# Mutations in a helical minibinder against Veillonella KdsC

The starting design was a 65-residue minibinder that laid two helices against its target, the 3-deoxy-D-manno-octulosonate 8-phosphate phosphatase KdsC from Veillonella. All structures and effects on binding described here were computed, and none was measured.

Target sequence: MNIKCLILDVDGVMTEGGIIYTAKGDELKVFNSQDGLGLALARRGGLKLAVITGRHSEMVDRRTKELKFDFVRMGCHNKTEAIKELAVELGIDTDEMAYMGDDLNDLGALSLVGFPMTPANGVMEVKAVAKFIATKSGGHGAVREAIEYIFKKEGCWDQLVDDYRNEIYSQGQ

Starting binder sequence: SRDRDDDDDRDRRRRRRYRRRLRRYRELKDEYKEEKKRSGGGDPEASRLIRALEELIRFLERELA

Predicted structure:
């Protein structure tokens, strides 16, 4: 398996899927910090990063910019077409893509990509067709777990961590 | 011509993966149908899985058409 792109849904994958409003009607999202470092390491390891989500959100826009995502599609009604467009843009096959989704609207996307994944909170239909089911839930490290699995399977997770640690020591200490 | 050859190779690999996945989904659907039959037809989880697999089978058939 040779994965060149990781595609994430947001709600129920990067977050736990809760909808949080303030008294003033502001919507909040809670992202996981260990996922954040995992994504930064994945990017350093050469993995292209993408978000495809049905919702529009300034919080997603901010988070994906912070983490330097390569492709962000919000307000997406047809995830399978967005994945095909991304494959063309990146010049790769969909069999070189991994996708993590948790709910019924992810089934088409999961059937298109070479490596379909779901967090622990995935619905049973999604779990039935996923090749990887994380032990952790969305918003609670499922994305980090998937990243570690991909790079360990390719035999380069330990080197990636060592390179990161050496970079920190040479810059700050 | 090199771009055409690369596109043809991608299309062949993609269609091969879809056919393999289509076979897997059909097998899985049949397994859940047998499980449902053994339980006397009262397995609502098997019914949900069968319905989802039928949808994915139709989707992949359209992609291969």
């Amino acid at each position: 398996m040779n994965i060149k792109c990781l595609i994430l849904d947001v709600d129920g994958v990067m977050t736990e899927g809760g909808i949080i409003y303030t008294a003033k009607g502001d919507e909040l999202k809670v992202f996981n910090s260990q996922d954040g470092l995992g994504l930064a390491l994945a990017r350093r390891g050469g993995l292209k990063l993408a978000v495809i989500t049905g919702r529009h959100s300034e919080m997603v826009d901010r988070r994906t910019k912070e983490l330097k995502f390569d492709f962000v599609r919000m307000g997406c009604h047809n995830k399978t077409e967005a994945i095909k467009e991304l494959a063309v843009e990146l010049g790769i096959d969909t069999d070189e893509m991994a996708y993590m989704g948790d709910d019924l609207n992810d089934l088409g996307a999961l059937s298109l990509v070479g490596f379909p994944m779901t967090p622990a909170n995935g619905v049973m239909e999604v779990k039935a067709v996923a090749k990887f089911i994380a032990t952790k839930s969305g918003g609670h490290g499922a994305v980090r777990e998937a990243i570690e699995y991909i790079f360990k399977k390719e035999g380069c997770w330990d080197q990636l961590v060592d390179d990161y640690r050496n970079e920190i020591y040479s810059q700050g200490q | 011509s090199r771009d055409r050859d690369d596109d043809d190779d991608r299309d062949r690999r993609r269609r091969r993966r879809y056919r393999r996945r289509l076979r897997r989904y059909r097998e899985l659907k049949d397994e859940y149908k047998e499980e449902k039959k053994r339980s006397g037809g009262g397995d609502p989880e098997a019914s949900r899985l069968i319905r989802a697999l039928e949808e994915l089978i139709r989707f992949l058939e359209r992609e291969l058409a």

The binder's arginine-rich first helix ran along the target's acidic loop around Asp93 and Asp95, and its Arg17 and Arg21 hydrogen-bonded to the target backbone from Ser111 to Val113. The second helix covered target Met124, Glu125, Leu107 and Leu112, ending in a salt bridge between binder Glu63 and target Lys84.

## Design 1: p.Tyr18Phe and p.Glu63Tyr

With p.Tyr18Phe and p.Glu63Tyr, predicted affinity fell far below that of the starting design. Binder Tyr18 had rested against target Leu112 and Glu63 had paired with target Lys84, but the variant could not be placed reliably. Loss of the hydroxyl, the negative charge or both may have been responsible.

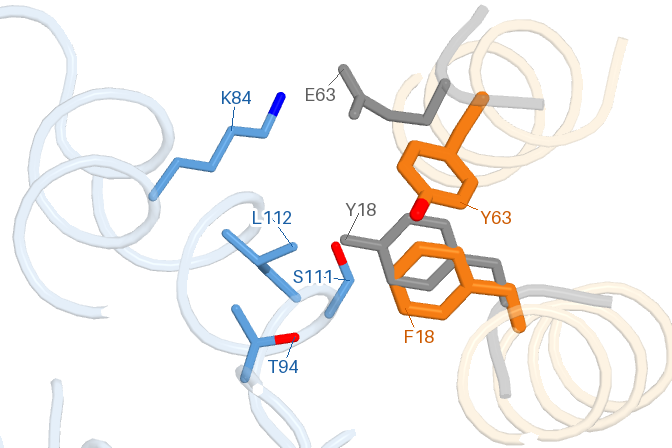
Mutations p.Tyr18Phe and p.Glu63Tyr, with old side chains in gray, new ones in orange and target Lys84, Thr94 and Leu112 in blue. Dashes in these pictures mark polar contacts in a single prediction; the text counts only contacts that most of the models share.

## Design 2: p.Leu49Met

Predicted affinity increased with p.Leu49Met, and this design became the running best. Binder Leu49 had lain against target Met124 and Glu125; methionine kept those contacts and also reached Ala128. Its longer, flexible side chain probably followed the surface of this target helix better than branched leucine did.

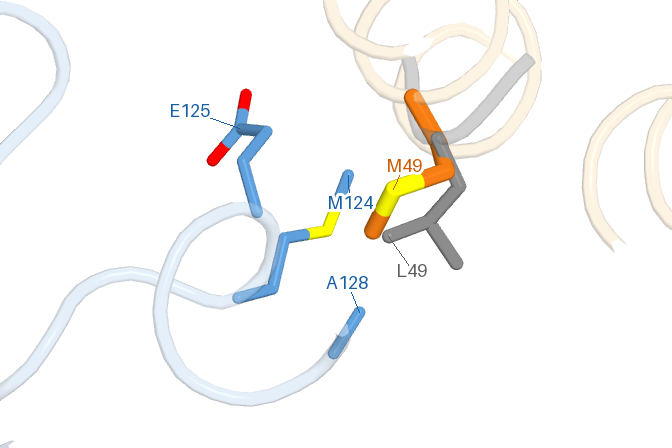
Mutation p.Leu49Met beside target Met124, Glu125 and Ala128.

## Design 3: p.Glu45Ala and p.Arg48Gln

Adding p.Glu45Ala and p.Arg48Gln was expected to give a much weaker binder. Alanine preserved the contact of binder Glu45 with target Met124. Glutamine, however, only grazed target Met124 and Glu125, and the salt bridge from Arg48 to Glu125 disappeared. That lost charge pair was the likelier cause, although neither mutation was tested alone.

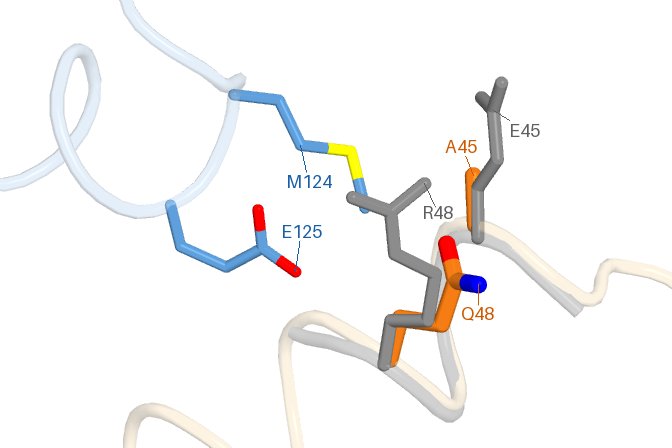
Mutations p.Arg48Gln and p.Glu45Ala with target Met124 and Glu125.

## Design 4: p.Tyr18Phe, p.Glu45Gly and p.Ala52Gln

Together, p.Tyr18Phe, p.Glu45Gly and p.Ala52Gln sharply decreased predicted affinity. The original residues had touched target Leu112, Met124 and Glu125, respectively, and no dependable arrangement emerged for their replacements. Glycine may have loosened the helix, glutamine may have crowded a space suited to alanine, or the tyrosine hydroxyl may have mattered.

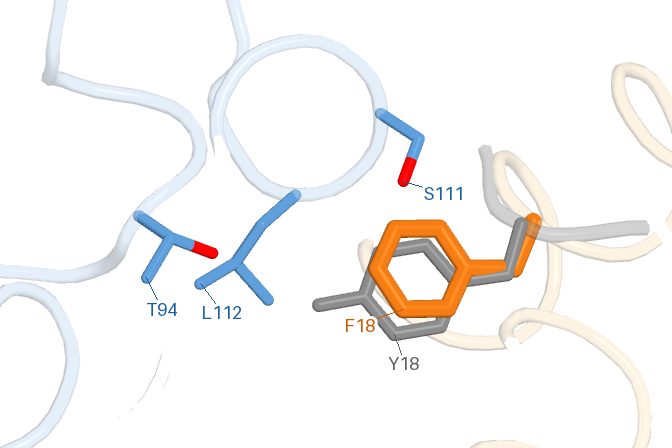
Mutation p.Tyr18Phe laid onto the earlier design's pose, near target Thr94, Ser111 and Leu112.

## Design 5: p.Arg17Val

On its own, p.Arg17Val caused a large decrease in predicted affinity. Binder Arg17 had formed a salt bridge with target Asp95 and hydrogen bonds to Thr94 and the Leu112 backbone. A short, nonpolar valine side chain can supply none of these, which plausibly explained why the binder's position became uncertain.

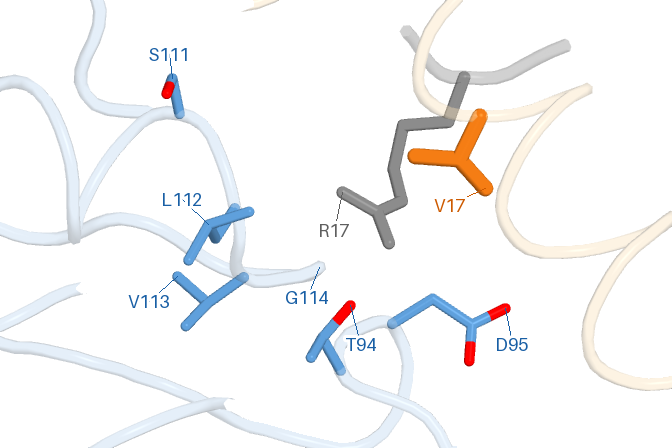
Mutation p.Arg17Val among target Thr94, Asp95, Leu112 and Gly114.

## Design 6: p.Arg14Gln, p.Leu56Ile and p.Phe59Tyr

The design carrying p.Arg14Gln, p.Leu56Ile and p.Phe59Tyr was expected to be a far weaker binder. Binder Arg14 had only skimmed the acidic loop, while Leu56 met target Leu107 and Phe59 met target Thr80. Altered branching or an added hydroxyl could have disturbed this packing, but without a trustworthy complex the cause remained open.

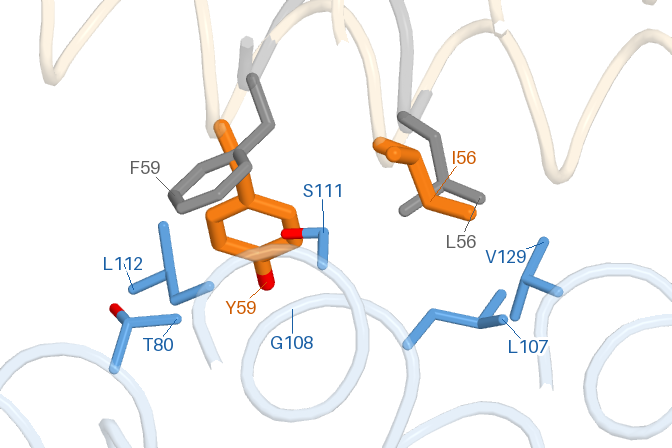
Mutations p.Leu56Ile and p.Phe59Tyr facing target Thr80, Leu107 and Leu112.

## Design 7: p.Arg10Lys

Predicted affinity was essentially unchanged by p.Arg10Lys, and the running best stood. Both side chains lay against target Asp93, suggesting that either long, positive residue suited this edge of the acidic loop.

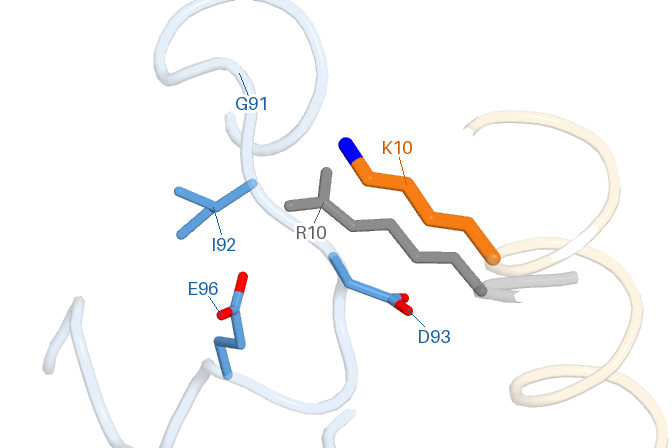
Mutation p.Arg10Lys next to target Gly91, Asp93 and Glu96.

## Design 8: p.Arg21Glu and p.Glu63Arg

The charge reversals p.Arg21Glu and p.Glu63Arg greatly reduced predicted affinity and left the binding mode unresolved. Binder Arg21 had hydrogen-bonded to the backbone of target Ser111, Val113 and Gly114. Glutamate might have suited nearby target Lys131, but it cannot donate such bonds. Arginine at position 63 would also have faced a like charge in target Lys84, so either mutation could have hurt.

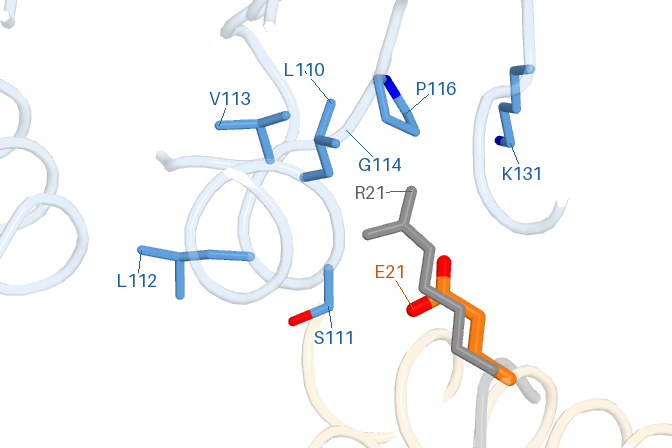
Mutation p.Arg21Glu superimposed on the earlier pose, with target Ser111, Val113, Gly114 and Lys131.

## Design 9: p.Leu28Phe

A much weaker binder was predicted for p.Leu28Phe. Binder Leu28 had made only glancing contact with target Ala128, and the variant had no reliable placement. So slight a contact did not explain the loss, though the larger ring may have crowded the target or the binder's own helices.

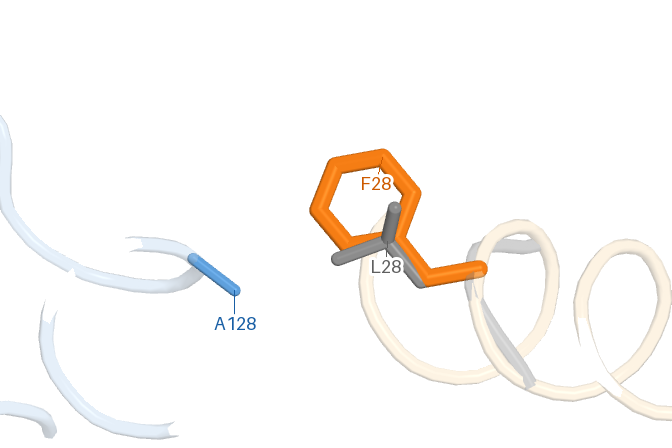
Mutation p.Leu28Phe laid onto the earlier pose beside target Ala128.

## Design 10: p.Arg10Lys, p.Phe59Asn and p.Arg62Gly

Combining p.Arg10Lys, p.Phe59Asn and p.Arg62Gly increased predicted affinity, and all three joined Met49 in the running best. Binder position 59 exchanged contact with target Thr80 for a hydrogen bond to Ser111. Lys10 only brushed target Asp93, and position 62 had no lasting contact before or after.

Elsewhere, binder Arg14 gained a salt bridge with target Asp93, Tyr18 a hydrogen bond to target Thr94, and Glu63 contact with target Leu112. Binder Arg20, close to the like charge of target Lys131 since design 2, no longer approached it. The binder may therefore have settled differently as a whole. Although p.Arg10Lys had been neutral alone, no single mutation could be credited.

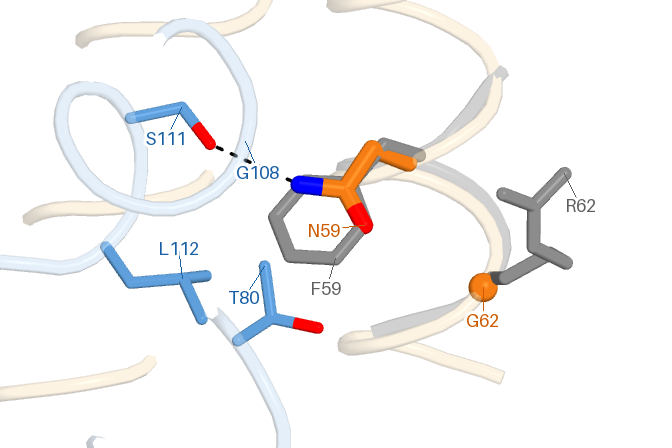
Mutations p.Phe59Asn and p.Arg62Gly with target Thr80, Ser111 and Leu112.

## Design 11: p.Tyr25Gln, p.Ala52Ser and p.Glu63Phe

Against the new running best, p.Tyr25Gln, p.Ala52Ser and p.Glu63Phe lowered predicted affinity steeply. Binder Tyr25 had covered target Ser111 and Val129, Ala52 had sat against target Glu125, and Glu63 had engaged target Lys84 and Leu112. The variant's own contacts were uncertain, but losing the ring at 25 or the charge at 63 were plausible causes.

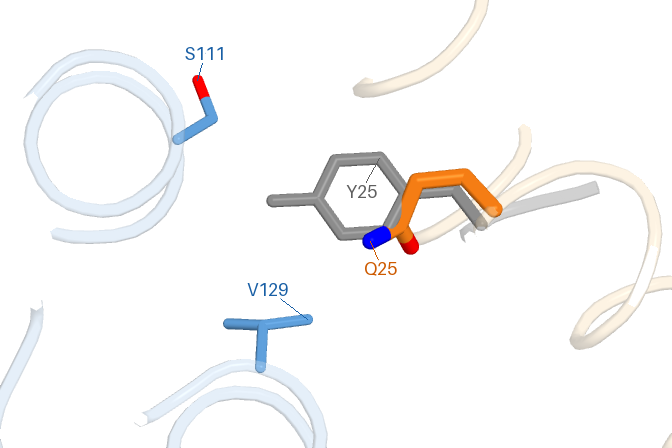
Mutation p.Tyr25Gln overlaid on the earlier pose near target Ser111 and Val129.

## Design 12: p.Arg21Lys, p.Glu45Tyr and p.Arg48Lys

With p.Arg21Lys, p.Glu45Tyr and p.Arg48Lys, the binder was expected to be far weaker, and no convincing complex was obtained. Binder Arg21 had bonded to the target backbone and touched Pro116, Glu45 and Arg48 had contacted target Met124, and Arg48 had paired with target Glu125. Lysine retains the charge but lacks arginine's broad, planar array of hydrogen-bond donors. That difference may have mattered, as may the bulk of tyrosine.

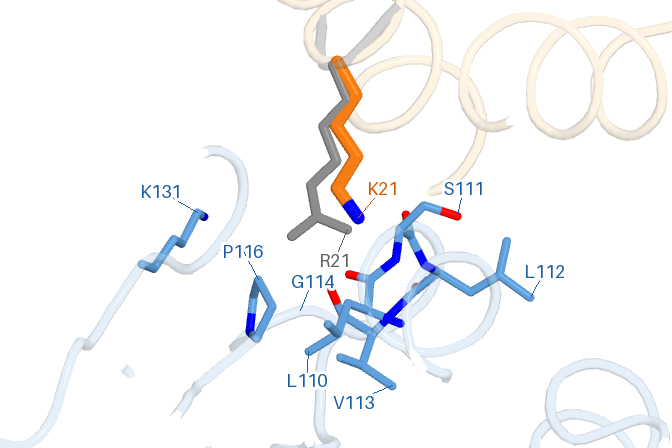
Mutation p.Arg21Lys laid onto the earlier pose among target Ser111, Val113, Gly114 and Pro116.

## Design 13: p.Asp7Pro, p.Arg17Met and p.Arg21Lys

Predicted affinity dropped heavily after p.Asp7Pro, p.Arg17Met and p.Arg21Lys. Binder Asp7 had no persistent target contact, whereas the two arginines had together held the acidic loop and the target backbone from Ser111 to Gly114. Disrupting that network probably contributed to the ill-defined complex, although proline could also have distorted the first helix.

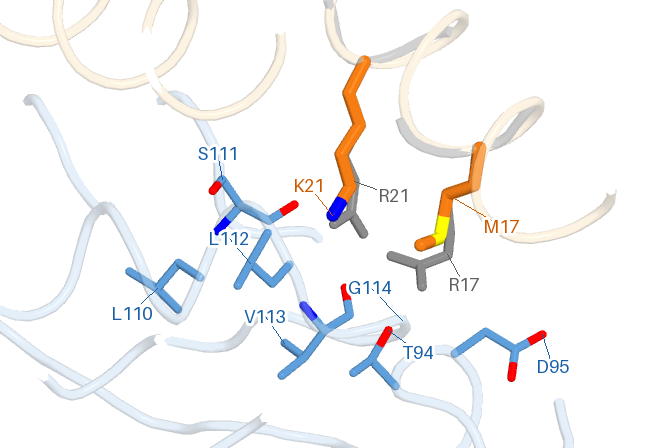
Mutations p.Arg21Lys and p.Arg17Met superimposed on the earlier pose, with target Thr94, Asp95 and Ser111 to Gly114.

## Design 14: p.Asp11Lys and p.Asn59Leu

The pair p.Asp11Lys and p.Asn59Leu was expected to give a stronger binder and was carried into the running best. Binder position 59 gave up its hydrogen bond to target Ser111 and instead nestled against Gly108 and Leu112, a surface suited to an aliphatic side chain. Lys11 lightly touched target Asp93, where Asp11 had made no steady contact, so charge complementarity may also have helped. Binder Arg48 gained packing against target Glu125, while Arg17 lost its bond to the target Val113 backbone.

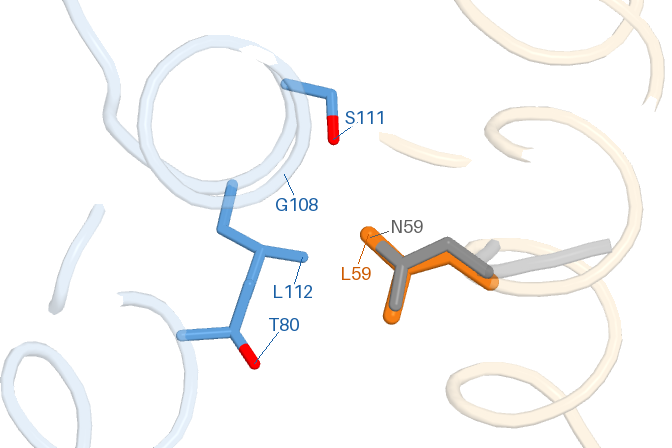
Mutation p.Asn59Leu beside target Gly108, Ser111 and Leu112.

## Design 15: p.Lys10Arg, p.Glu45Phe and p.Arg48Lys

Predicted affinity decreased with p.Lys10Arg, p.Glu45Phe and p.Arg48Lys. In the running best, binder Lys10 had formed a salt bridge with target Glu96, despite lying near target Lys4; arginine instead bonded to the Gly91 backbone, still touching Asp93. Binder Phe45 and Lys48 both remained against target Met124, but position 48 lost its salt bridge to Glu125. As in design 3, that loss was a plausible but unisolated cause.

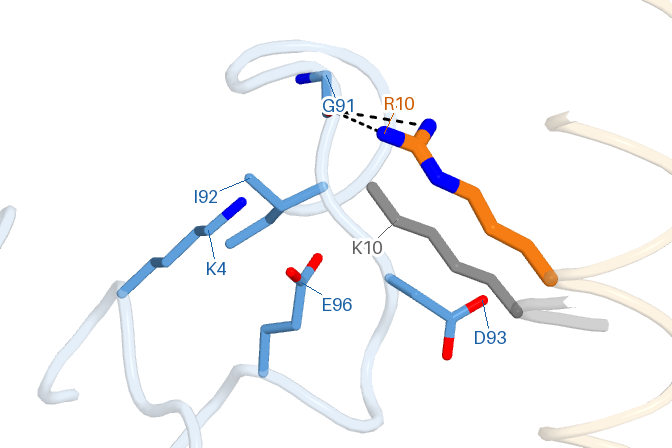
Mutation p.Lys10Arg among target Lys4, Gly91, Asp93 and Glu96.

## Design 16: p.Lys11Leu and p.Arg17Tyr

Introducing p.Lys11Leu and p.Arg17Tyr produced a large fall in predicted affinity, with no reliable binding geometry. Binder Lys11 had been marginal to the interface, whereas Arg17 had engaged target Thr94, Asp95 and the Leu112 backbone. Given the result of p.Arg17Val alone, losing the arginine was the more probable explanation.

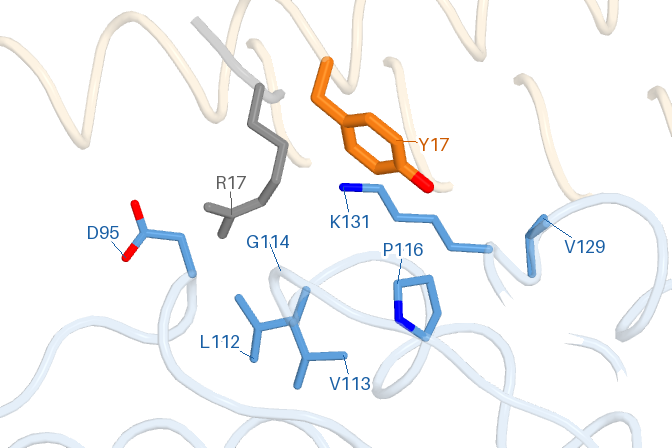
Mutation p.Arg17Tyr near target Asp95, Leu112 and Gly114.

## Design 17: p.Ser1Gly

The mutation p.Ser1Gly left predicted affinity about level and was not retained. Neither residue at the binder's amino terminus made steady contact with the target. A hydrogen bond appeared between binder Tyr25 and target Ser111, without evident benefit.

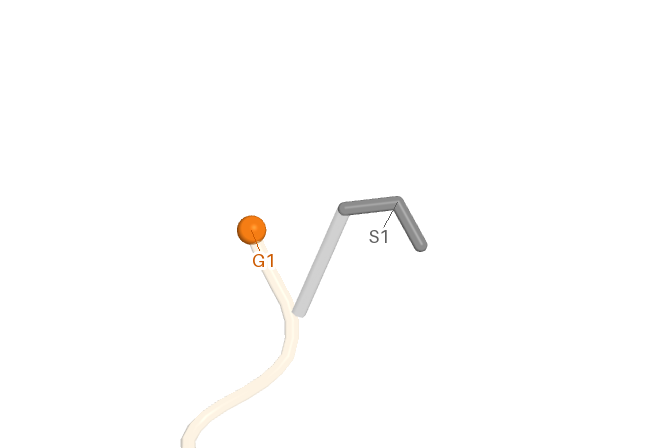
Mutation p.Ser1Gly, with the old binder laid onto the new pose and no target residue near enough to draw.

## Design 18: p.Arg51Val

With p.Arg51Val, the design was expected to bind about as well as the running best, which was kept. Neither side chain consistently reached the target, which probably explained the tolerance. Binder Tyr25 again gained a hydrogen bond to target Ser111.

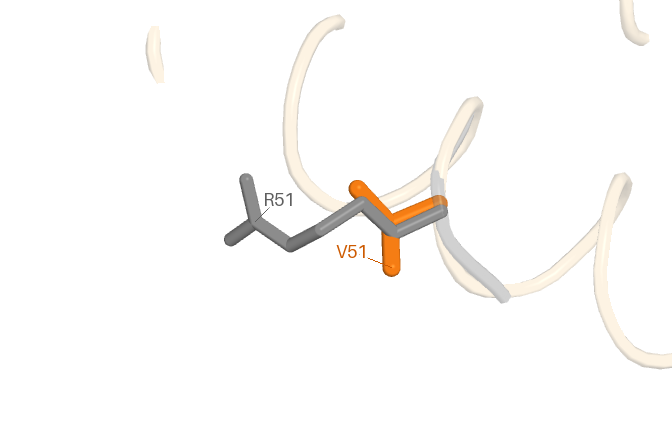
Mutation p.Arg51Val, with no target residue close enough to show.

## The final design and what the predictions favored

Design 14 was the best overall and was expected to be a far stronger binder than the starting design. It differed from the start by p.Arg10Lys, p.Asp11Lys, p.Leu49Met, p.Phe59Leu and p.Arg62Gly.

Final binder sequence: SRDRDDDDDKKRRRRRRYRRRLRRYRELKDEYKEEKKRSGGGDPEASRMIRALEELIRLLEGELA

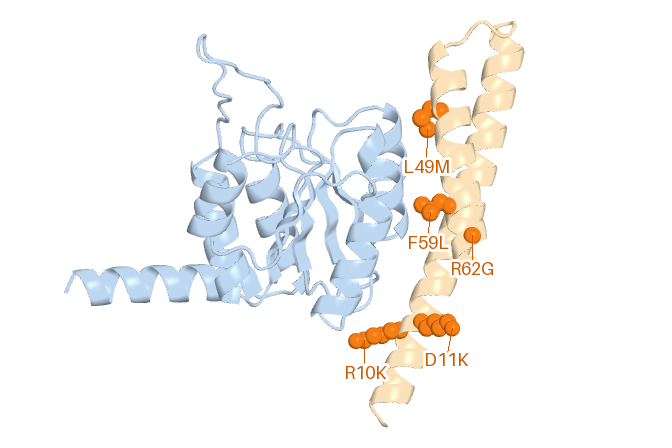
The final complex, with the target in pale blue, the binder in pale orange and side chains that differ from the start as orange spheres.

On the binder's first helix, the predictions favored positive residues, including Lys10 and Arg14, facing the target's acidic loop, and arginines at 17 and 21 bonding to the target backbone from Ser111 to Gly114. The evidence was firmest for Arg17, since Arg21 was changed only in combinations. Binder Tyr18 and Tyr25 added aromatic packing, with Tyr18 also bonding to target Thr94.

On the second helix, the predictions favored methionine at 49 reaching target Ala128, and leucines at 56 and 59 over target Leu107, Gly108 and Leu112. The best design also kept a small alanine at 52 and salt bridges from binder Arg48 to target Glu125 and from binder Glu63 to target Lys84. Of these preferences, only Met49 was isolated.

The predictions argued against replacing Arg17 or placing phenylalanine at 28. Less directly, they discouraged exchanging Arg21 or Arg48 even for lysine, removing the Tyr18 hydroxyl, or giving up the negative charge at 63.